An isoleucine on a helix, a branched and oily side chain among small and polar neighbors, was the most distinctive residue of the site. The target was a DUF488 family protein from Lactobacillaceae, possibly a single domain of it, and the binder was a 118-residue nanobody.

Target sequence: MVYMVKIERIYGTESKGYRILIDSLWPRGVSKEKAAIDLWAKDIAPSADLRKQFYDHDIDEMAFRAIYLTELSSNPASKDFLQTLRDHEDSVLLYAAKDDHENNAKVLADYLKRQGFDFSKNEPEKEPDKDDQESKI

Starting nanobody: EVQLVESGGGLVQPGGSLRLSCAASGYVSSISLTGWYRQAPGKGREFVAAINRDGSTEYADSVKGRFTISRDNSKNTVYLQMNSLRAEDTAVYYCAAWRIFSKQLSYWGQGTQVTVSS

This is the structural model for those sequences.
């Protein structure tokens, strides 16, 4: 029995399933009625202090990843979150489009893979700015 | 609160080894993650390695296979064994520790110089 999890941006998605918002703050411009969120899992988002250090560039992505994985391993809310995912065969994790939120989602996905969850290849698409779909540096 | 003291830095030839130590004192039971960063002149601070309370570890790609982080809980000390050192490993190495789930504060040592030079 394999529990498939999807991760998508909240803007413009119509994916069905048990819809879980994984951001610590409600995304701007998103109507609660239209979003159809089944669970707002704010308690498993990165801590405020971790987010501030990353936003201020006091730590890089590798440090953020290491610390967030440790927060998830030690966070009592993680057990409830994992059980919620086991209770719903088709969970969809939703995040806002900003780069910071996409980075959180990638780390959370890695944590969930370590916990035995399987992901389809529906990882967050790497969509550049819409006017620059492919940067050939 | 928490104090971190690094030691073990020095001058070493390319291909050599050093072992850095980070001794923690104070409210050490509150530490959930301890790690090493390094900063070369004119560059930003770079993640090197970390070890969490459950013993799991993370490494930067640039040091995997050459560096090993470990912990001795009886001494509240975290070690960084650095093997096969290269000139590019030259930097000030900082120990850092983090608490989680409350007023999360990062704690940093003063750094120890590692110089790899012939």
């Amino acid at each position: 029995m394999v529990y498939m999890v999807k991760i998508e941006r909240i803007y413009g998605t119509e994916s069905k399933g048990y819809r879980i918002l994984i951001d610590s703050l409600w995304p701007r411009g998103v109507s609660k009625e239209k979003a159809a969120i089944d669970l707002w899992a704010k308690d498993i988002a990165p801590s405020a202090d971790l987010r501030k250090q990353f936003y201020d560039h006091d730590i890089d992505e590798m440090a953020f990843r290491a610390i967030y994985l440790t927060e998830l391993s030690s966070n009592p809310a993680s057990k409830d979150f994992l059980q919620t995912l086991r209770d719903h065969e088709d969970s969809v994790l939703l995040y806002a489009a900003k780069d910071d939120h996409e980075n959180n989602a990638k780390v959370l996905a890695d944590y969930l893979k370590r916990q035995g969850f399987d992901f389809s290849k529906n990882e967050p698409e790497k969509e550049p700015d819409k006017d620059d779909q492919e940067s050939k540096i | 609160e928490v104090q971190l003291v690094e030691s073990g830095g020095g001058l070493v030839q390319p291909g050599g080894s050093l072992r850095l130590s980070c001794a923690a004192s104070g409210y050490v039971s509150s530490i959930s993650l301890t790690g090493w960063y390094r900063q070369a002149p004119g560059k930003g601070r770079e993640f090197v390695a970390a070890i969490n309370r459950d013993g799991s570890t993370e490494y930067a790609d640039s040091v995997k296979g050459r560096f090993t982080i470990s912990r001795d809980n009886s001494k509240n000390t975290v070690y960084l064994q650095m093997n096969s050192l290269r000139a590019e490993d030259t930097a000030v190495y900082y120990c850092a520790a983090w608490r989680i789930f409350s007023k999360q504060l990062s704690y940093w040592g003063q750094g120890t110089q590692v110089t790899v030079s012939s």

All structures and binding effects described here came from computation, not experiment. Residues were numbered sequentially along each chain, not by an antibody scheme. Each variant was compared with the parent sequence, the best design up to that point. The starting nanobody had no reliably predicted position on the target.

Mutating the binder's tyrosine 59 to aspartate in CDR2 and leucine 105 to valine in CDR3 gave a variant that ranked worse. Neither it nor the parent sequence settled into a definite binding mode, so contacts could not explain the decline.

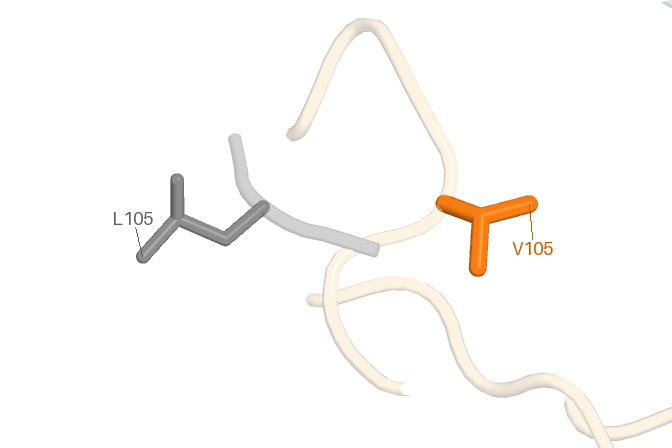
Leucine 105 to valine, with the old binder laid onto the new pose and no target residue near enough to draw; close-ups show old side chains in gray, new ones in orange and target residues in blue. Throughout, dashed lines are the polar contacts of just the one model drawn; the discussion ignores those that don't recur across predictions.

With threonine 57 to tryptophan in CDR2 and isoleucine 100 to valine in CDR3, the nanobody ranked far better, and this became the parent sequence. A defined interface appeared, with Val100 resting against the target's Thr70 and Glu71, while Trp57 made no consistent contact. The smaller valine may have let CDR3 sit closer to the helix, but neither mutation was tested alone.

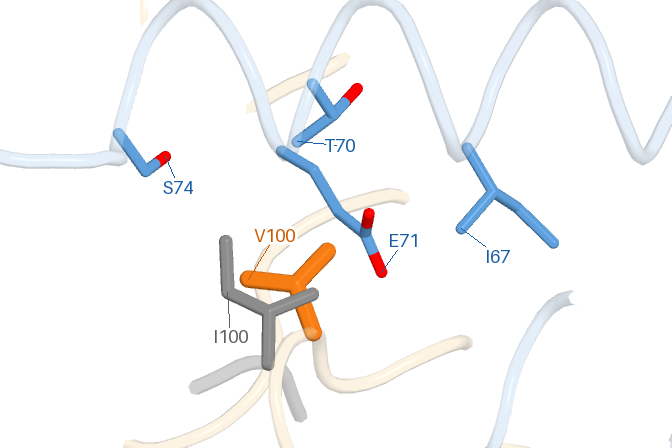
Isoleucine 100 to valine, with target Ile67, Thr70, Glu71 and Ser74.

Changing phenylalanine 101 to proline in CDR3 made the ranking far worse. The aromatic ring had lain against the target's Ser47, Glu71 and Asn75, and the variant could no longer be placed reliably. Proline offers less surface and restricts the backbone, and either effect could have unseated the loop.

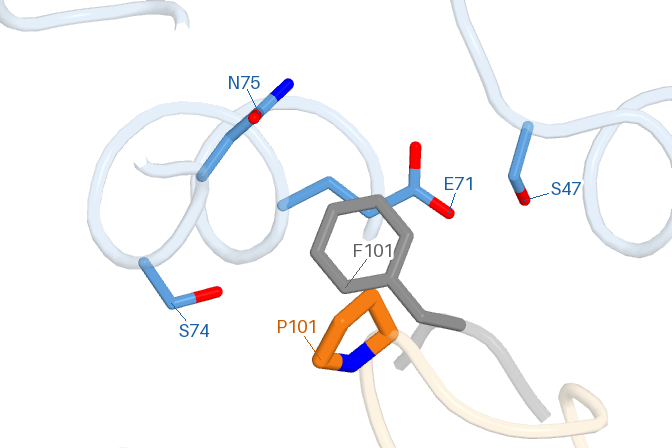
Phenylalanine 101 to proline, with target Ser47, Glu71, Ser74 and Asn75.

A variant carrying leucine 33 to glutamate in CDR1 ranked far worse. Leu33 had covered the target's Ala66 and Ile67, whereas glutamate left the binding mode undefined. Burying a carboxylate against these nonpolar side chains would probably have cost it its water without supplying a partner for the charge.

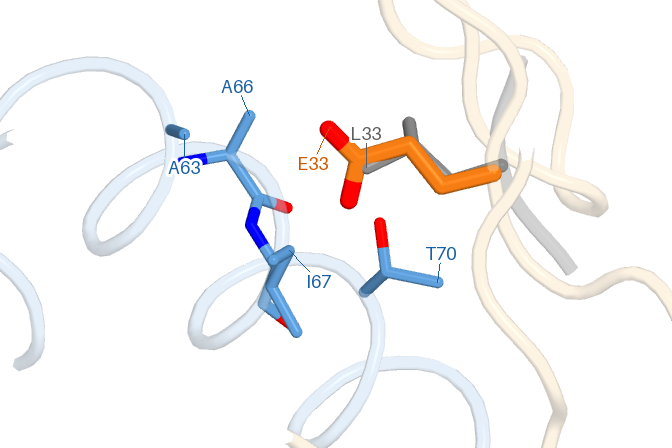
Leucine 33 to glutamate, with the variant laid onto the earlier pose beside target Ala63, Ala66, Ile67 and Thr70.

Serine 56 to isoleucine, in CDR2, ranked better and was carried forward. Serine had made no lasting contact, but isoleucine reached the target's Leu69 and Tyr111. The binder's Asn52 and Asp54 also gained hydrogen bonds to target Thr70 and Ser73, respectively. The added hydrophobic contact plausibly steadied the loop and aligned its polar groups.

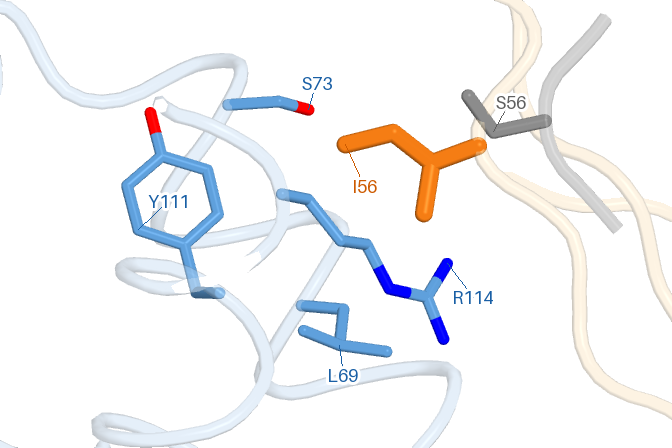
Serine 56 to isoleucine, with target Leu69, Ser73, Tyr111 and Arg114.

Serine 32 to histidine in CDR1, combined with leucine 105 to tyrosine in CDR3, left the ranking about the same, and the parent sequence was kept. Ser32 had only grazed the target's Thr70, and histidine brushed Thr70 and Ser74. Tyr105 gave up leucine's faint contact with target Gln53, while the binder's Ile56 picked up target Arg114. Both mutated positions appeared peripheral.

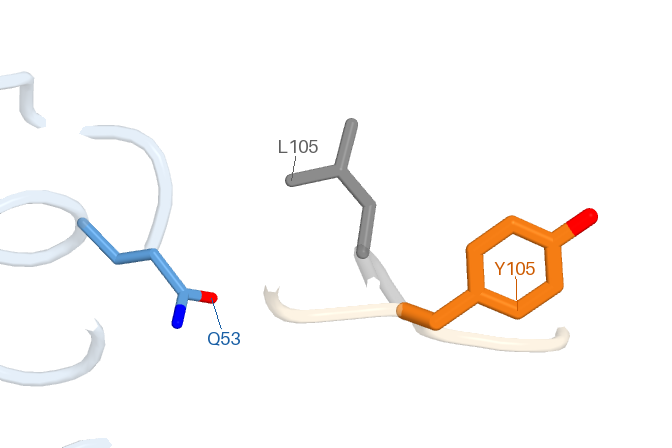
Leucine 105 to tyrosine, with target Gln53.

When glutamine 104 was mutated to leucine in CDR3, the variant ranked better and became the parent sequence. Glutamine had lacked a stable partner. Leucine nestled against the target's Leu50, Gln53 and Ile67, and its backbone formed hydrogen bonds to Asp49 and Gln53. Nearby, the binder's Val100 gained target Ile67, and Phe101 exchanged target Ser47 and Asn75 for Thr70. A nonpolar side chain apparently suited the patch formed by Leu50 and Ile67, and may have held the backbone where it could bond.

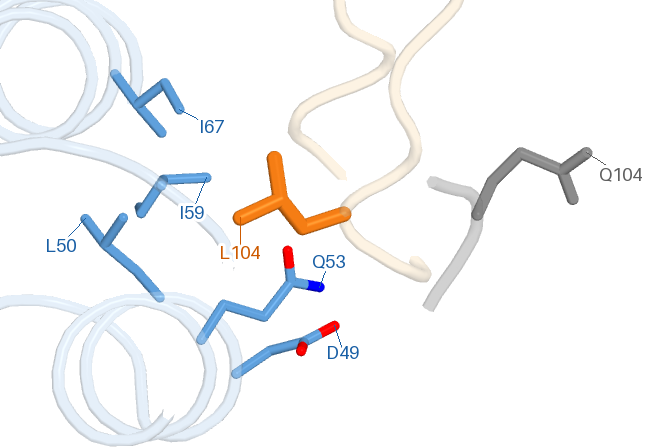
Glutamine 104 to leucine, with the old binder laid onto the new pose beside target Asp49, Leu50, Gln53, Ile59 and Ile67.

The CDR3 pair valine 100 to lysine and lysine 103 to tyrosine ranked far worse. Val100 had sat against the target's Ile67 and Thr70, but lysine found no regular partner. Tyr103 reached target Ile67, where Lys103 had only skimmed Asp49, and the binder's Trp57 met target Arg114. However, the binder's Phe47, Asp54 and Phe101 lost target Ala63, Ser73 and Thr70, respectively. Replacing a compact nonpolar residue with a long charged one was a likely cause, although the tyrosine could have contributed.

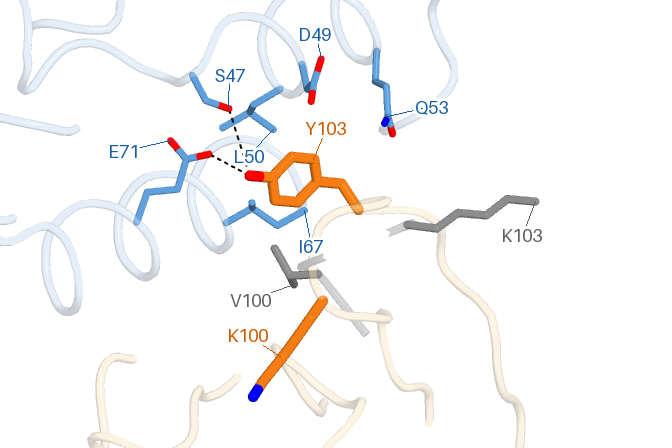
Valine 100 to lysine and lysine 103 to tyrosine, with the old binder laid onto the new pose beside target Asp49, Leu50, Gln53, Ile67 and Glu71.

Shortening glutamate 58 to aspartate in CDR2 produced no real change in rank, and the mutation was not retained. Both acids formed a salt bridge with the target's Arg65. Aspartate lost contact with target Ala66 and Leu69, but no longer lay close to the like-charged Asp110. Elsewhere, the binder's Asp54 gained a hydrogen bond to target Ser74, and Phe47 left target Ala63. These gains and losses may have cancelled.

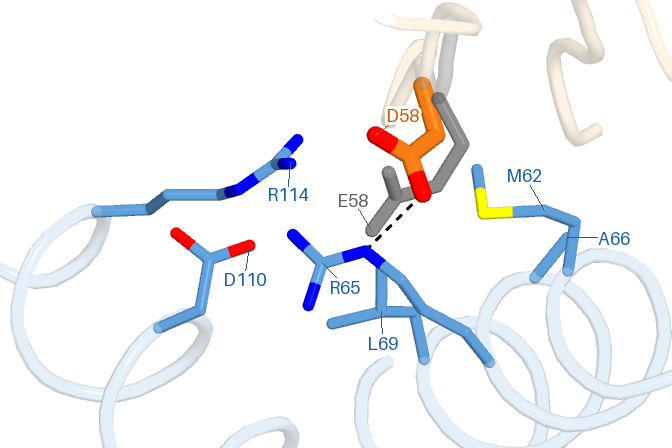
Glutamate 58 to aspartate, with target Arg65, Ala66, Leu69 and Asp110.

Asparagine 52 to threonine, in CDR2, ranked worse. Threonine still touched the target's Thr70 but lacked asparagine's hydrogen bond to it. The bond from binder Asp54 to target Ser73 also disappeared, as did the contacts of Ile56 with target Leu69 and Phe47 with target Ala63. The longer amide seemed to help position the whole loop.

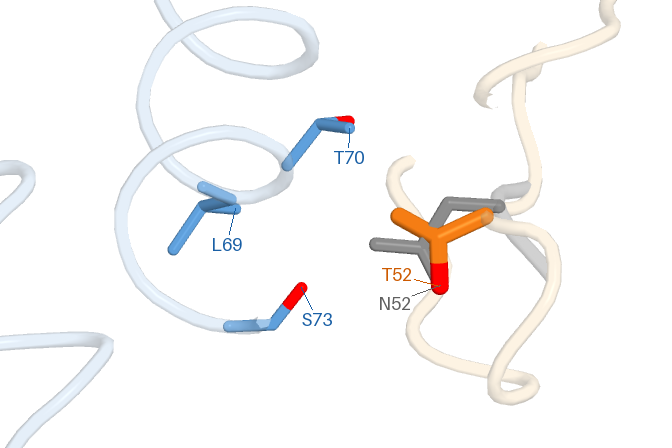
Asparagine 52 to threonine, with target Leu69, Thr70 and Ser73.

Introducing serine 32 to tyrosine in CDR1 with alanine 50 to aspartate in CDR2 gave a far worse ranking. The original residues had lightly touched the target's Thr70 and Ala66, respectively, and the variant had no dependable placement. Since histidine had been tolerated at position 32, a charge forced against Ala66 was the more likely problem, though crowding by tyrosine was not excluded.

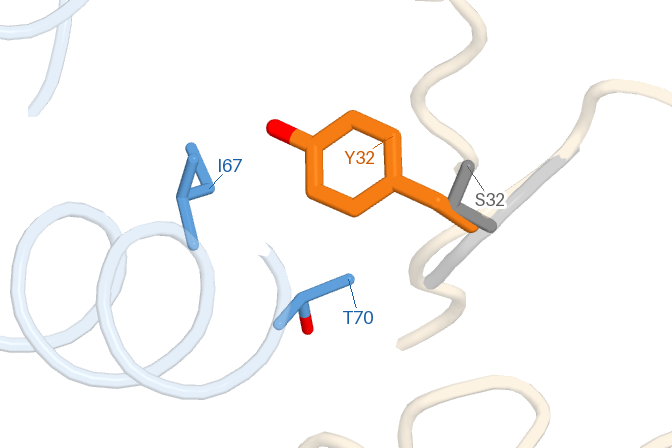
Serine 32 to tyrosine, with the variant laid onto the earlier pose beside target Ile67 and Thr70.

The mutation of leucine 33 to tryptophan ranked far worse. Leucine's fit against the target's Ala66 and Ile67 gave way to an undefined binding mode. The indole was probably too bulky, which suggested, alongside the glutamate result, that size mattered here as well as polarity.

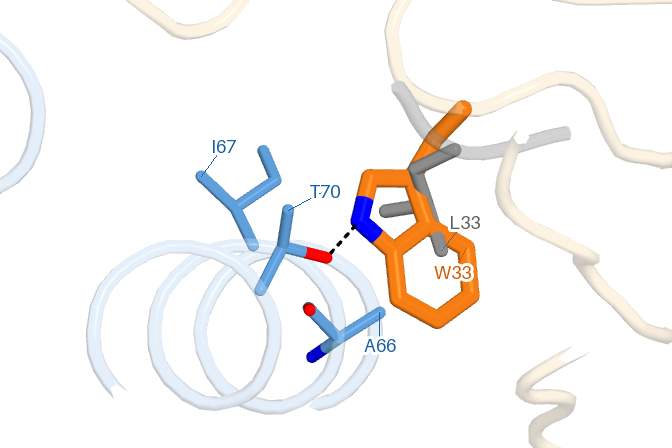
Leucine 33 to tryptophan, with target Ala66, Ile67 and Thr70.

Together, leucine 33 to isoleucine and isoleucine 56 to leucine ranked worse. Ile33 kept the target's Ala66 and Ile67 and added Thr70, while Leu56 kept Leu69 and added Tyr111. The binder's Trp98 replaced Phe47 against target Ala63. These contacts did not explain the decline. Altered branching may have impaired the fit at either position.

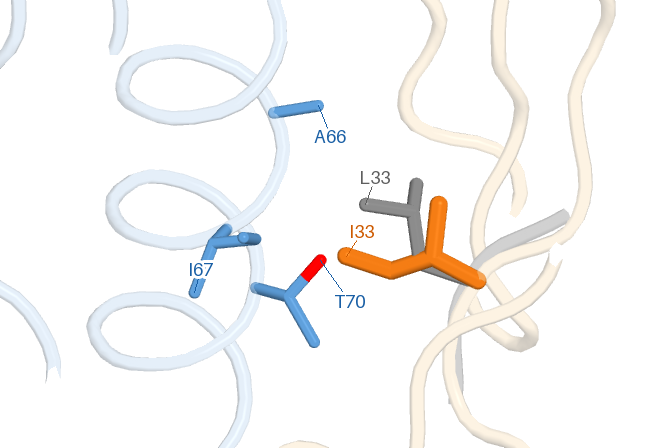
Leucine 33 to isoleucine, with target Ala66, Ile67 and Thr70.

A worse ranking followed leucine 33 to asparagine with phenylalanine 101 to glutamate. Asn33 stayed against the target's Ile67 and hydrogen-bonded to Thr70 and the backbone of Ala66. Glu101, however, held none of phenylalanine's contacts with target Thr70, Glu71 and Ser74, perhaps because Glu71 repelled it. The binder's Val100 lost target Ile67, Asp54 lost its bond to target Ser73, and Trp98 again took over from Phe47 at target Ala63. The new hydrogen bonds apparently did not make up for the lost packing.

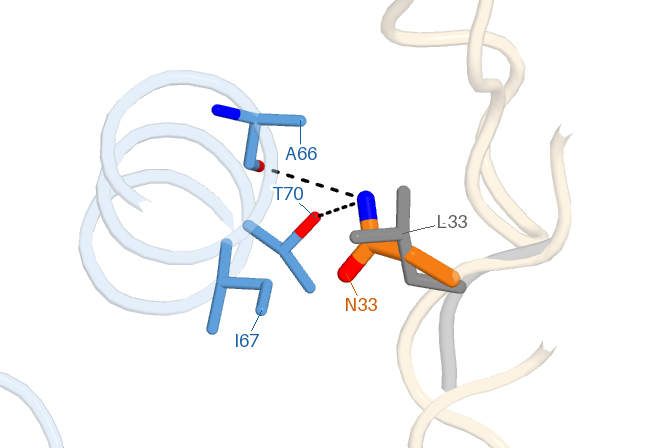
Leucine 33 to asparagine, with the old binder laid onto the new pose beside target Ala66, Ile67 and Thr70.

The variant with serine 32 to glutamine and phenylalanine 101 to leucine ranked about level with the parent sequence and was not adopted. Glutamine, like serine, just reached the target's Thr70. Leu101 kept target Ser74 but not Thr70 or Glu71, suggesting that an aromatic ring was not essential if the residue stayed nonpolar and, unlike proline, left the backbone free.

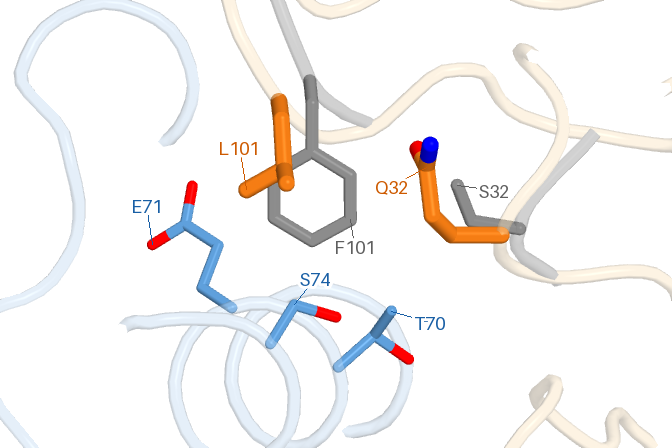
Phenylalanine 101 to leucine and serine 32 to glutamine, with target Thr70, Glu71 and Ser74.

The best design overall carried serine 56 to isoleucine, threonine 57 to tryptophan, isoleucine 100 to valine and glutamine 104 to leucine. It ranked far better than the start, and its interface was predicted with confidence.

Final nanobody: EVQLVESGGGLVQPGGSLRLSCAASGYVSSISLTGWYRQAPGKGREFVAAINRDGIWEYADSVKGRFTISRDNSKNTVYLQMNSLRAEDTAVYYCAAWRVFSKLLSYWGQGTQVTVSS

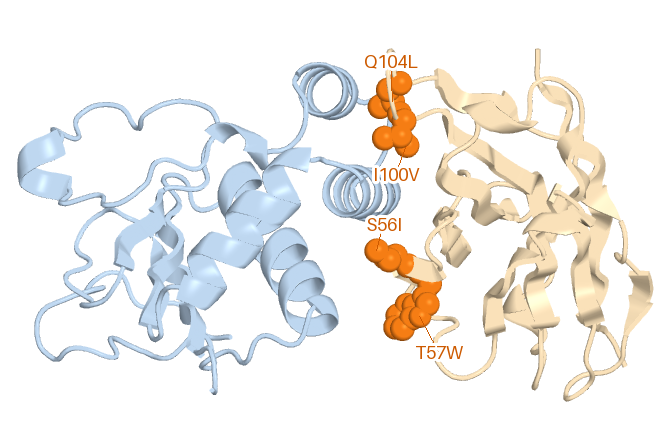
The whole final complex, with the target in pale blue, the binder in pale orange and side chains that differ from the start as orange spheres.

The predictions favored nonpolar cover over the target's Ile67, supplied by the binder's Leu33, Trp98, Val100 and Leu104, with Leu104 extending to target Leu50. They favored leucine at binder positions 33 and 104, a compact hydrophobic residue at 100, isoleucine at 56 against target Leu69, and phenylalanine or perhaps leucine at 101.

Around this core, the models favored Asn52 bonding to target Thr70 and accepted either acid at 58 opposite target Arg65. Further contacts, not tested in isolation, joined the binder's Asp54 to target Ser73, Trp57 to Arg114 through a backbone hydrogen bond, framework Tyr37 to Asp60, and framework Phe47 to Met62 and Ala63. Binder positions 32 and 105 offered no evident gain. The predictions disfavored charge or great bulk at 33, proline at 101 and threonine at 52, and, less certainly because those mutations came in pairs, charge at 50, 100 or 101.